The surface that this minibinder covers on the N-terminus of replication initiator protein A (RepA) from Bacillota is built largely from loops, with helices alongside. A tryptophan, a tyrosine and a phenylalanine form an aromatic patch, bordered by charged side chains and exposed backbone.

Target sequence: MFYKVPKALFTEEKYRSVSTDAKMLYGLLLDRMHLSAKNGWTDKQGRVYQFFTVKEARDKLRFGHEKICKLFSELERADLIVRKRQGQGKPSIIYLKKF

Starting binder, 92 residues: SRRRLKRRIRRLRREVLEAARRRAPPSELARLLREALRALREAGSKFSAHIKRQIRNLIRYIEEGDEESYEDELYGHAAHVAELLEEELNAQ

Backbone model:
């Protein structure tokens, strides 16, 4: 078992500023996307979505809460994920954007 | 009647959302979801195959959970189902 991190994150200039830790987080999100697809979590347009949480990322990457939040923000700023806020008390929906 | 069935589905939507917010036992959540799925099937084509499939998948997720499952993910999906139900109810 292993996490796959797309080579493009390391070779394309536009991702040069994305930290290695954020690239690893993307690899975790990619793995969770495959699980979400297996479970049938798709919207009406057929896009796979997930509720991958800060807690799960902390457990798997062994970073603190603040750092994990920064890594999610890095990915969002780089247009590698879209987070949709669902309102008070609801976790965000995460979509991975393919490149 | 169709109006009574819609009212029942609206009530079940509220119960699912409340159960998600208070993190009810998974068995209680599964019971509510089964009731909702039955009501939606009785309502027929008025409710999409998509919402019925999402509810069925969530029930399976509760019953077949694995080591990759997180509690926040379960209740996130439950709240999302309630949102989908509200959207379809409002489109009636």

The binder meets this surface mainly with helix 3, helix 4 and the loop between them. All structures and binding outcomes here are computed, and none is measured. Each variant is made from, and compared with, the baseline, meaning the best design so far.

We begin with Asn57Gln + Glu83Arg. The binder's Asn57, in helix 3, rests against target Trp41, while Glu83, in helix 4, grazes target Gln86 and Lys90. The pair is predicted to loosen the binder's hold, and no reliable bound arrangement emerges. A longer amide may fit poorly beside the tryptophan, or arginine may repel the lysine, but the effects cannot be separated.

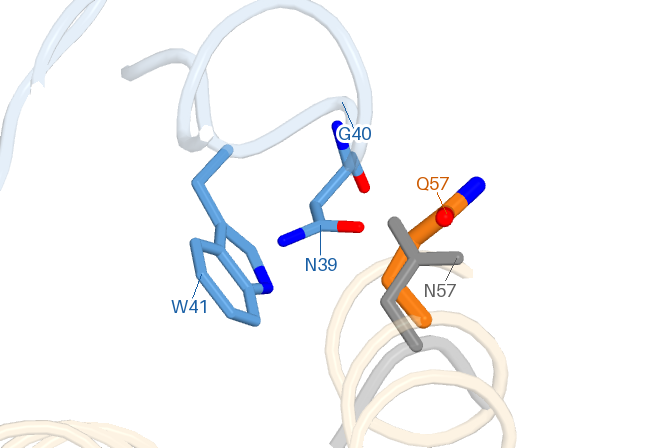
Asn57Gln near target Asn39, Gly40 and Trp41, with the old side chain in gray, the new one in orange and target residues in blue. The close-ups each come from a single predicted structure, whose polar contacts are dashed; the description keeps to bonds found in a majority of the models.

Glu83Asp + Glu88Pro shortens the same glutamate and replaces another in helix 4, which forms a salt bridge with target Lys44. According to the prediction, this variant binds about as well as the baseline. Asp83 gains a salt bridge to target Lys90, while Pro88 makes no lasting contact. A gain and a loss may be cancelling, and neither mutation is kept.

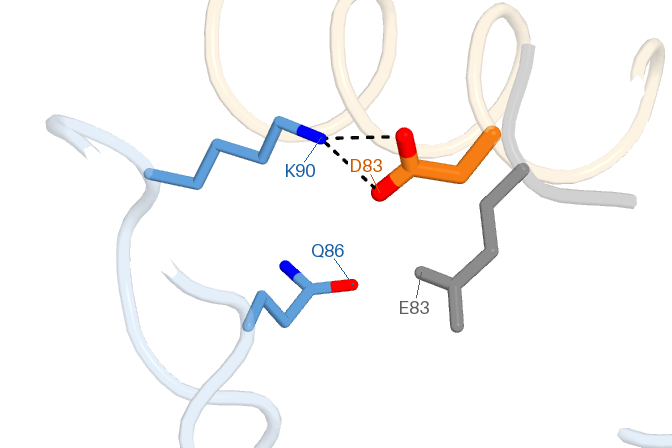
Glu83Asp with target Gln86 and Lys90.

His50Phe changes a helix 3 ring that lies against target Asp43 and Lys44. Predicted binding stays about level, and the baseline stands. Phenylalanine covers the same residues, which suggests that either flat ring can supply this packing.

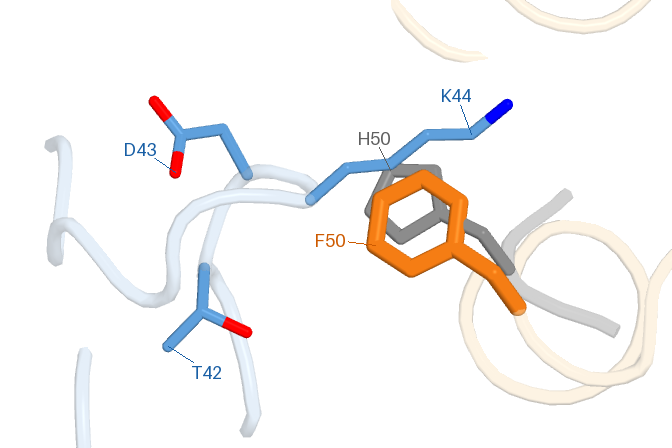
His50Phe beside target Thr42, Asp43 and Lys44.

Tyr61Lys + Tyr70Asp puts charges in place of two binder rings: Tyr61 of helix 3, against target Trp41, and Tyr70 of the loop, against target Glu56. The modelled hold becomes looser, and the binder cannot be placed with confidence. Lost aromatic packing and an acid brought near another acid are both plausible causes.

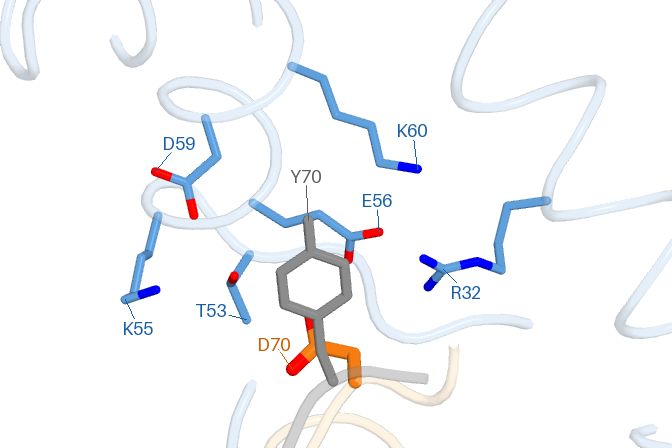
Tyr70Asp among target Arg32, Thr53, Lys55, Glu56, Asp59 and Lys60.

His77Asn alters a helix 4 residue that hydrogen-bonds to target Trp41 and sits against both that ring and target Phe51. The prediction has this variant binding better than the baseline. Asn77 keeps the packing but hydrogen-bonds to target Tyr49. The binder's Tyr70 also moves from target Glu56 to Arg32 and bonds to the backbone of target Phe51 and Phe52. A compact amide may let the helix settle more comfortably on the aromatic patch. His77Asn is carried forward.

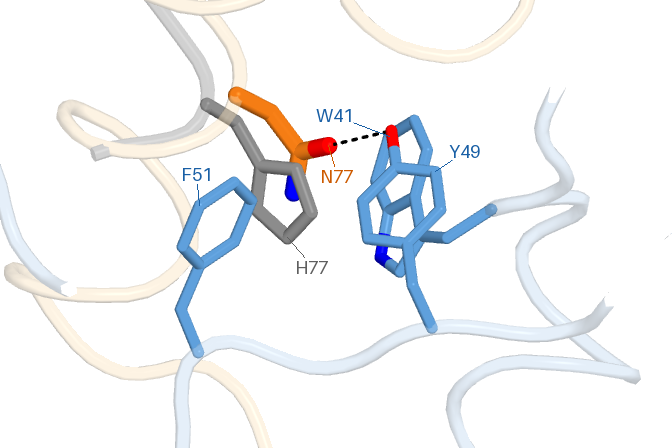
His77Asn with target Trp41, Tyr49 and Phe51.

Tyr70Asp, now on its own, removes the tyrosine that makes those contacts with target Arg32, Phe51 and Phe52. Computed binding moves downward. Asp70 forms a salt bridge with target Arg32 but lies near the negative charge of target Glu56, and the binder's Glu68 loses its contacts with target Arg32 and Leu35. A new salt bridge apparently need not repay the packing and hydrogen bonds given up for it.

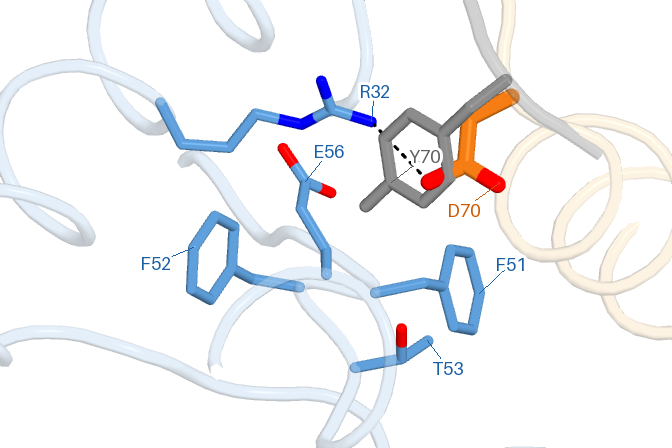
Tyr70Asp with target Arg32, Phe51, Phe52, Thr53 and Glu56.

Glu73Asp shortens a helix 4 acid that pairs with target Arg32 and both hydrogen-bonds to and lies along target Trp41. The predicted hold is far looser, with no dependable placement of the binder. Since the charge is unchanged, reach is the likely issue, although aspartate is also a poorer helix former.

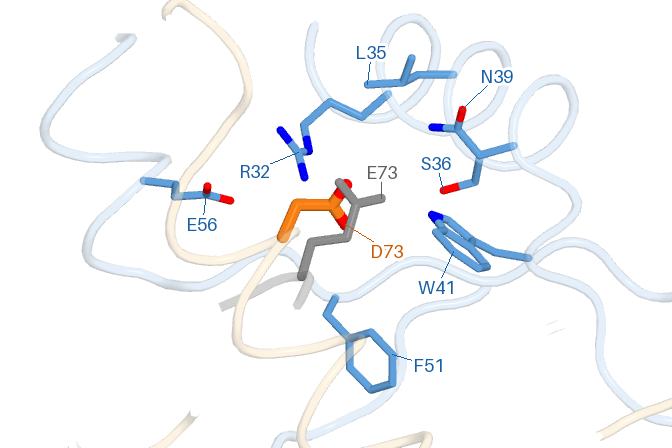
Glu73Asp among target Arg32, Leu35, Ser36, Asn39, Trp41, Phe51 and Glu56.

His50Tyr returns to the histidine resting on target Asp43 and Lys44. According to the prediction, the variant binds much as the baseline does, so it is not kept. Tyrosine preserves the packing and adds a hydrogen bond to the backbone of target Thr42. Losses elsewhere may offset this: binder Tyr70 gives up its bond to target Phe52, and binder Glu87 its salt bridge to target Lys44.

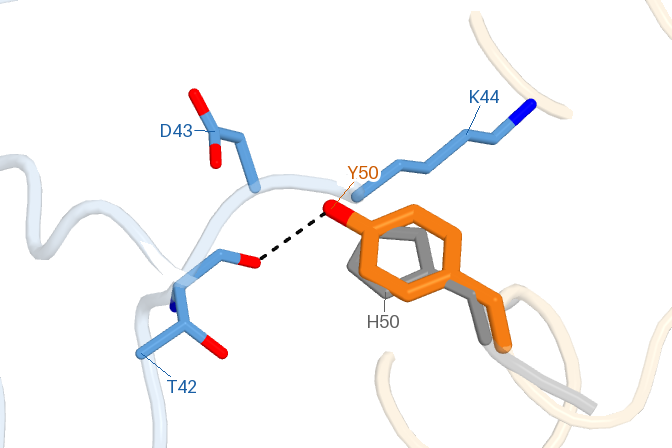
His50Tyr beside target Thr42, Asp43 and Lys44.

Glu68Trp replaces a binder loop residue that holds target Arg32 by a salt bridge and a backbone hydrogen bond, and also touches target Leu35. Predicted binding falls steeply. The tryptophan finds no stable partner, and binder Tyr70 loses its bonds to the target backbone, although binder Glu83 picks up target Lys90. The bulky ring probably disturbs how the whole loop is seated.

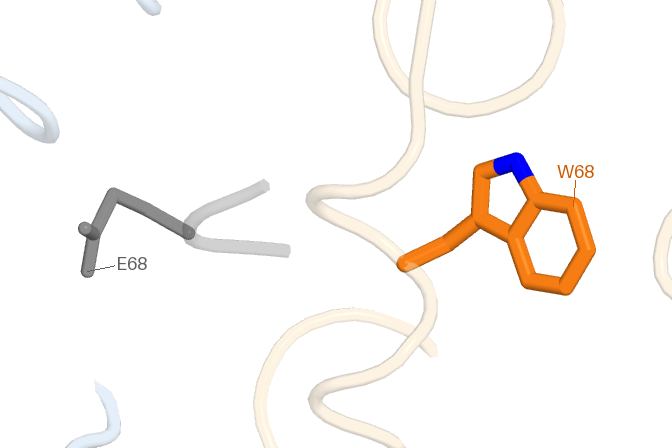
Glu68Trp, with the old binder laid onto the new pose and no target residue close enough to be drawn.

His50Tyr + His80Phe changes the histidine on target Asp43 and Lys44 together with one in helix 4 that leans on target Tyr49. The pair tightens the modelled hold and enters the baseline. Tyr50 again bonds to the backbone of target Thr42, while Phe80 spreads across target Tyr49, Phe51 and Ile93. The gain comes even though binder Glu68 lets go of target Arg32. Because His50Tyr alone changes little on the same baseline, Phe80 probably makes the difference, alone or with the tyrosine, by matching a nonpolar ring to a hydrophobic surface.

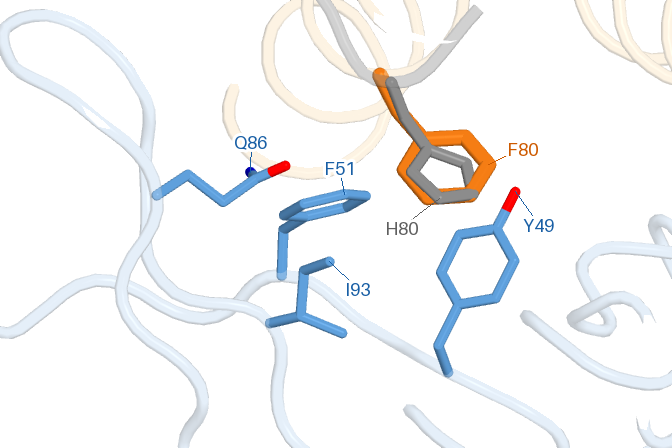
His80Phe with target Tyr49, Phe51, Gln86 and Ile93.

Gly76Asn adds a side chain where helix 4 only brushes target Phe51 and Pro91. Computed binding moves upward, and the mutation is retained. Asn76 now packs against both residues, though some contacts fade elsewhere, including the bond from binder Gln54 to target Tyr49. The side chain seems to fill a gap, and replacing a flexible glycine may also steady the helix.

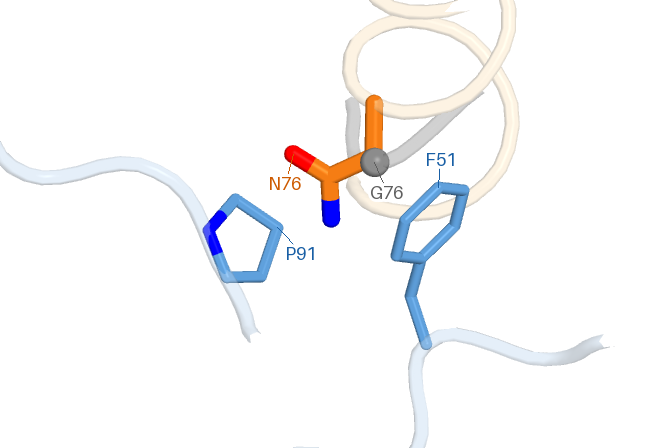
Gly76Asn beside target Phe51 and Pro91.

Next comes Tyr61Arg + Asn77Tyr. The binder's Tyr61 covers target Asn39 and Trp41, while its Asn77 sits among target Trp41, Tyr49 and Phe51 and hydrogen-bonds to the tyrosine. The expected hold is much looser. Arg61 scarcely reaches target Asn39, Tyr77 keeps the packing without the hydrogen bond, and binder Glu73 comes off target Trp41. Uncovering the tryptophan or crowding the patch could each be responsible.

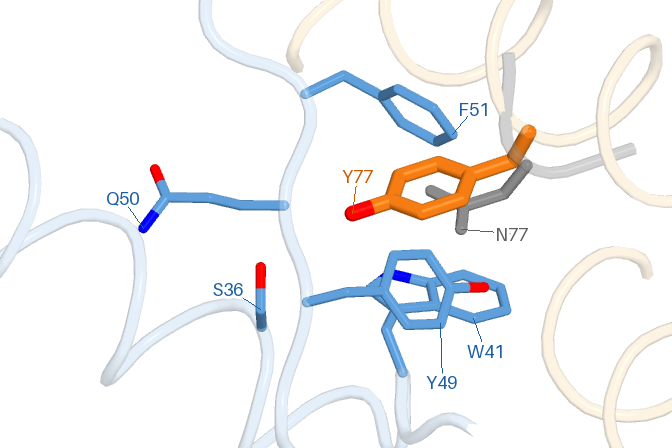
Asn77Tyr among target Ser36, Trp41, Tyr49, Gln50 and Phe51.

Gln54Glu swaps an amide for an acid in helix 3, where the glutamine hydrogen-bonds to the backbone of target Gly40. The variant is predicted to bind far worse than the baseline. Glu54 bonds to target Tyr49 instead, and binder Glu73 loses its hydrogen bond to target Trp41 while gaining a salt bridge to target Arg32. Glutamate has nearly the same shape but cannot donate a hydrogen bond to a backbone carbonyl, which may be the job this position requires.

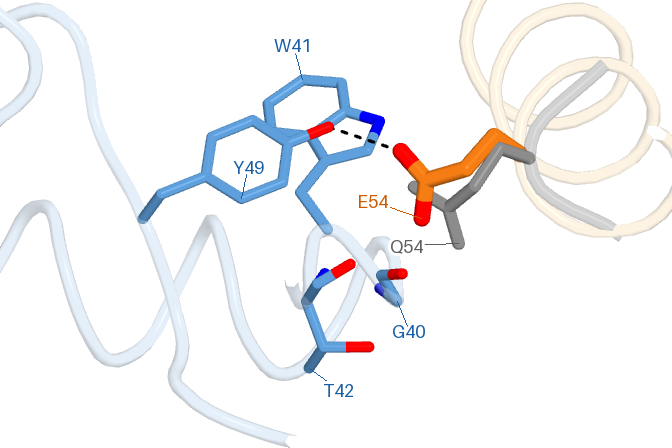
Gln54Glu with target Gly40, Trp41, Thr42 and Tyr49.

Glu83Asp + Leu84Val changes neighbors in helix 4. Glu83 only skims target Lys90, and Leu84 has no consistent target contact. Predicted binding rises, and both mutations join the baseline. Asp83 forms a salt bridge with target Lys90, as it does in the earlier pairing with Glu88Pro, and Val84 just reaches target Lys44. The shorter acid may position its charge better, but a contribution from valine cannot be excluded.

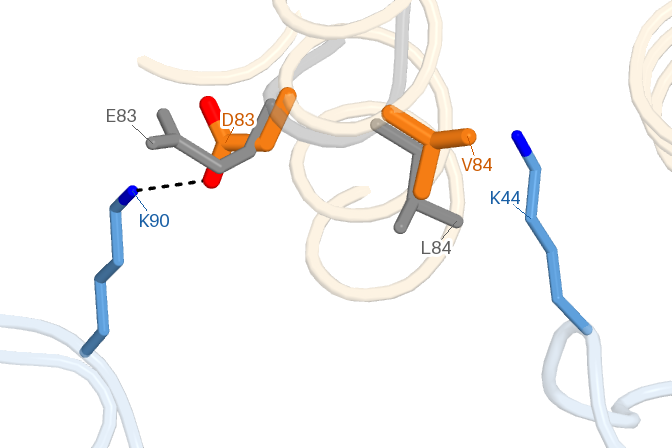
Glu83Asp + Leu84Val with target Lys44 and Lys90.

Tyr50Leu removes the binder ring that lies over target Thr42, Asp43 and Lys44 and bonds to the threonine's backbone. The computed hold loosens greatly, and no trustworthy bound structure results. Histidine, phenylalanine and tyrosine all pack here, so this target loop seems to prefer a flat ring to a branched aliphatic group.

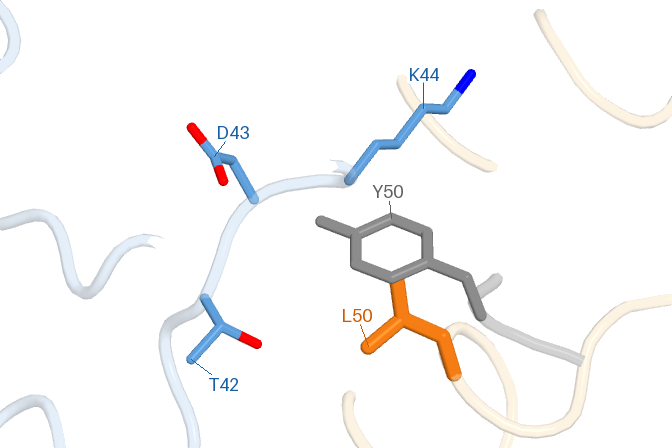
Tyr50Leu beside target Thr42, Asp43 and Lys44.

Glu88Trp replaces the helix 4 acid paired with target Lys44. According to the prediction, this variant binds far worse, and its position on the target is uncertain. Losing the salt bridge may be only part of the cause, since proline also removes it and is tolerated alongside Glu83Asp in the starting design. A large hydrophobic ring may carry its own cost at this charged edge.

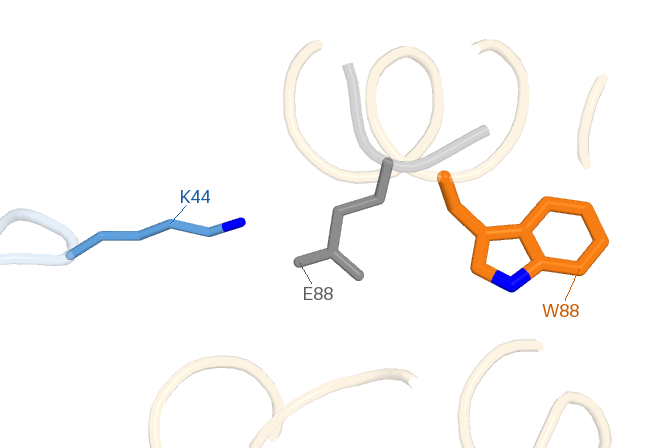
Glu88Trp near target Lys44, with the variant laid onto the earlier design's pose.

Tyr50His restores the original residue in place of the tyrosine that covers target Thr42, Asp43 and Lys44 and bonds to the backbone there. Modelled binding moves downward. Histidine still rests on target Asp43 and Lys44 but lacks the backbone bond, and binder Glu88 loses its salt bridge to that lysine. The opposite exchange makes little difference on an earlier baseline, so the tyrosine's value appears to depend on the rest of the interface.

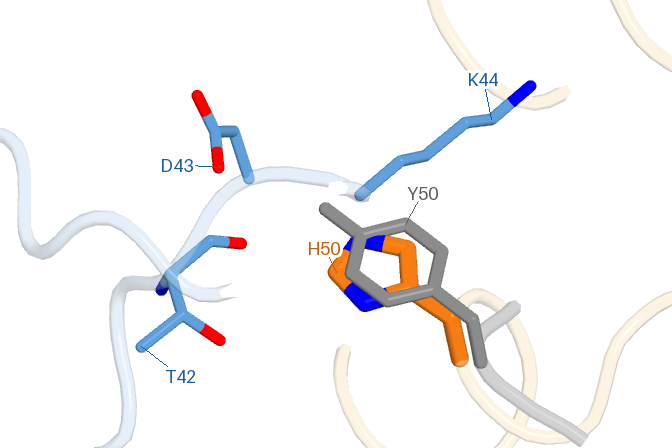
Tyr50His beside target Thr42, Asp43 and Lys44.

The best design overall carries His50Tyr + Gly76Asn + His77Asn + His80Phe + Glu83Asp + Leu84Val. It is predicted to bind far better than the starting binder, and its interface is modelled with confidence.

Final sequence: SRRRLKRRIRRLRREVLEAARRRAPPSELARLLREALRALREAGSKFSAYIKRQIRNLIRYIEEGDEESYEDELYNNAAFVADVLEEELNAQ

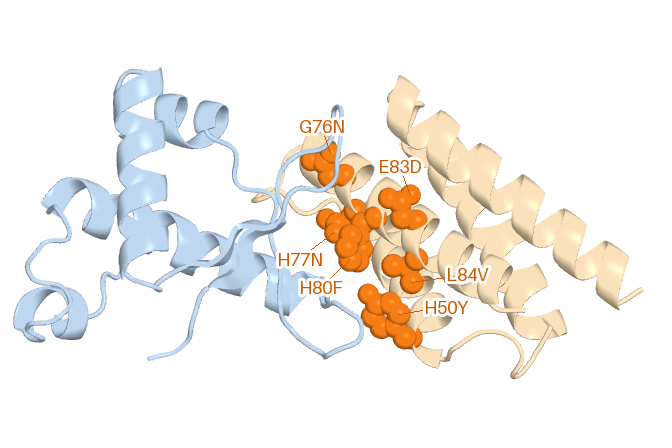
The whole final complex, with the target in pale blue, the binder in pale orange and the side chains that differ from the start as orange spheres.

The predictions favor a binder that closely covers the target's Trp41, Tyr49 and Phe51. On the binder, this means Leu58 and Tyr61 against the tryptophan, a full-length glutamate at 73 to hydrogen-bond to it, compact amides at 76 and 77, and a nonpolar ring at 80. The backbone of target Gly40 and Thr42 is best served by hydrogen-bond donors: amides at binder positions 54 and 57, and tyrosine at 50. At the edges, binder Asp83 and Glu88 complement target Lys90 and Lys44, respectively, while the binder's loop does best keeping Glu68 and Tyr70.

The predictions argue against shortening the binder's acid at 73, placing an acid at 54 or 70, trading the ring at 50 for leucine, or putting tryptophan at 68 or 88. A positive charge at 61 or 83, a longer amide at 57 and a large ring at 77 are also suspect, although each is tested only alongside another mutation.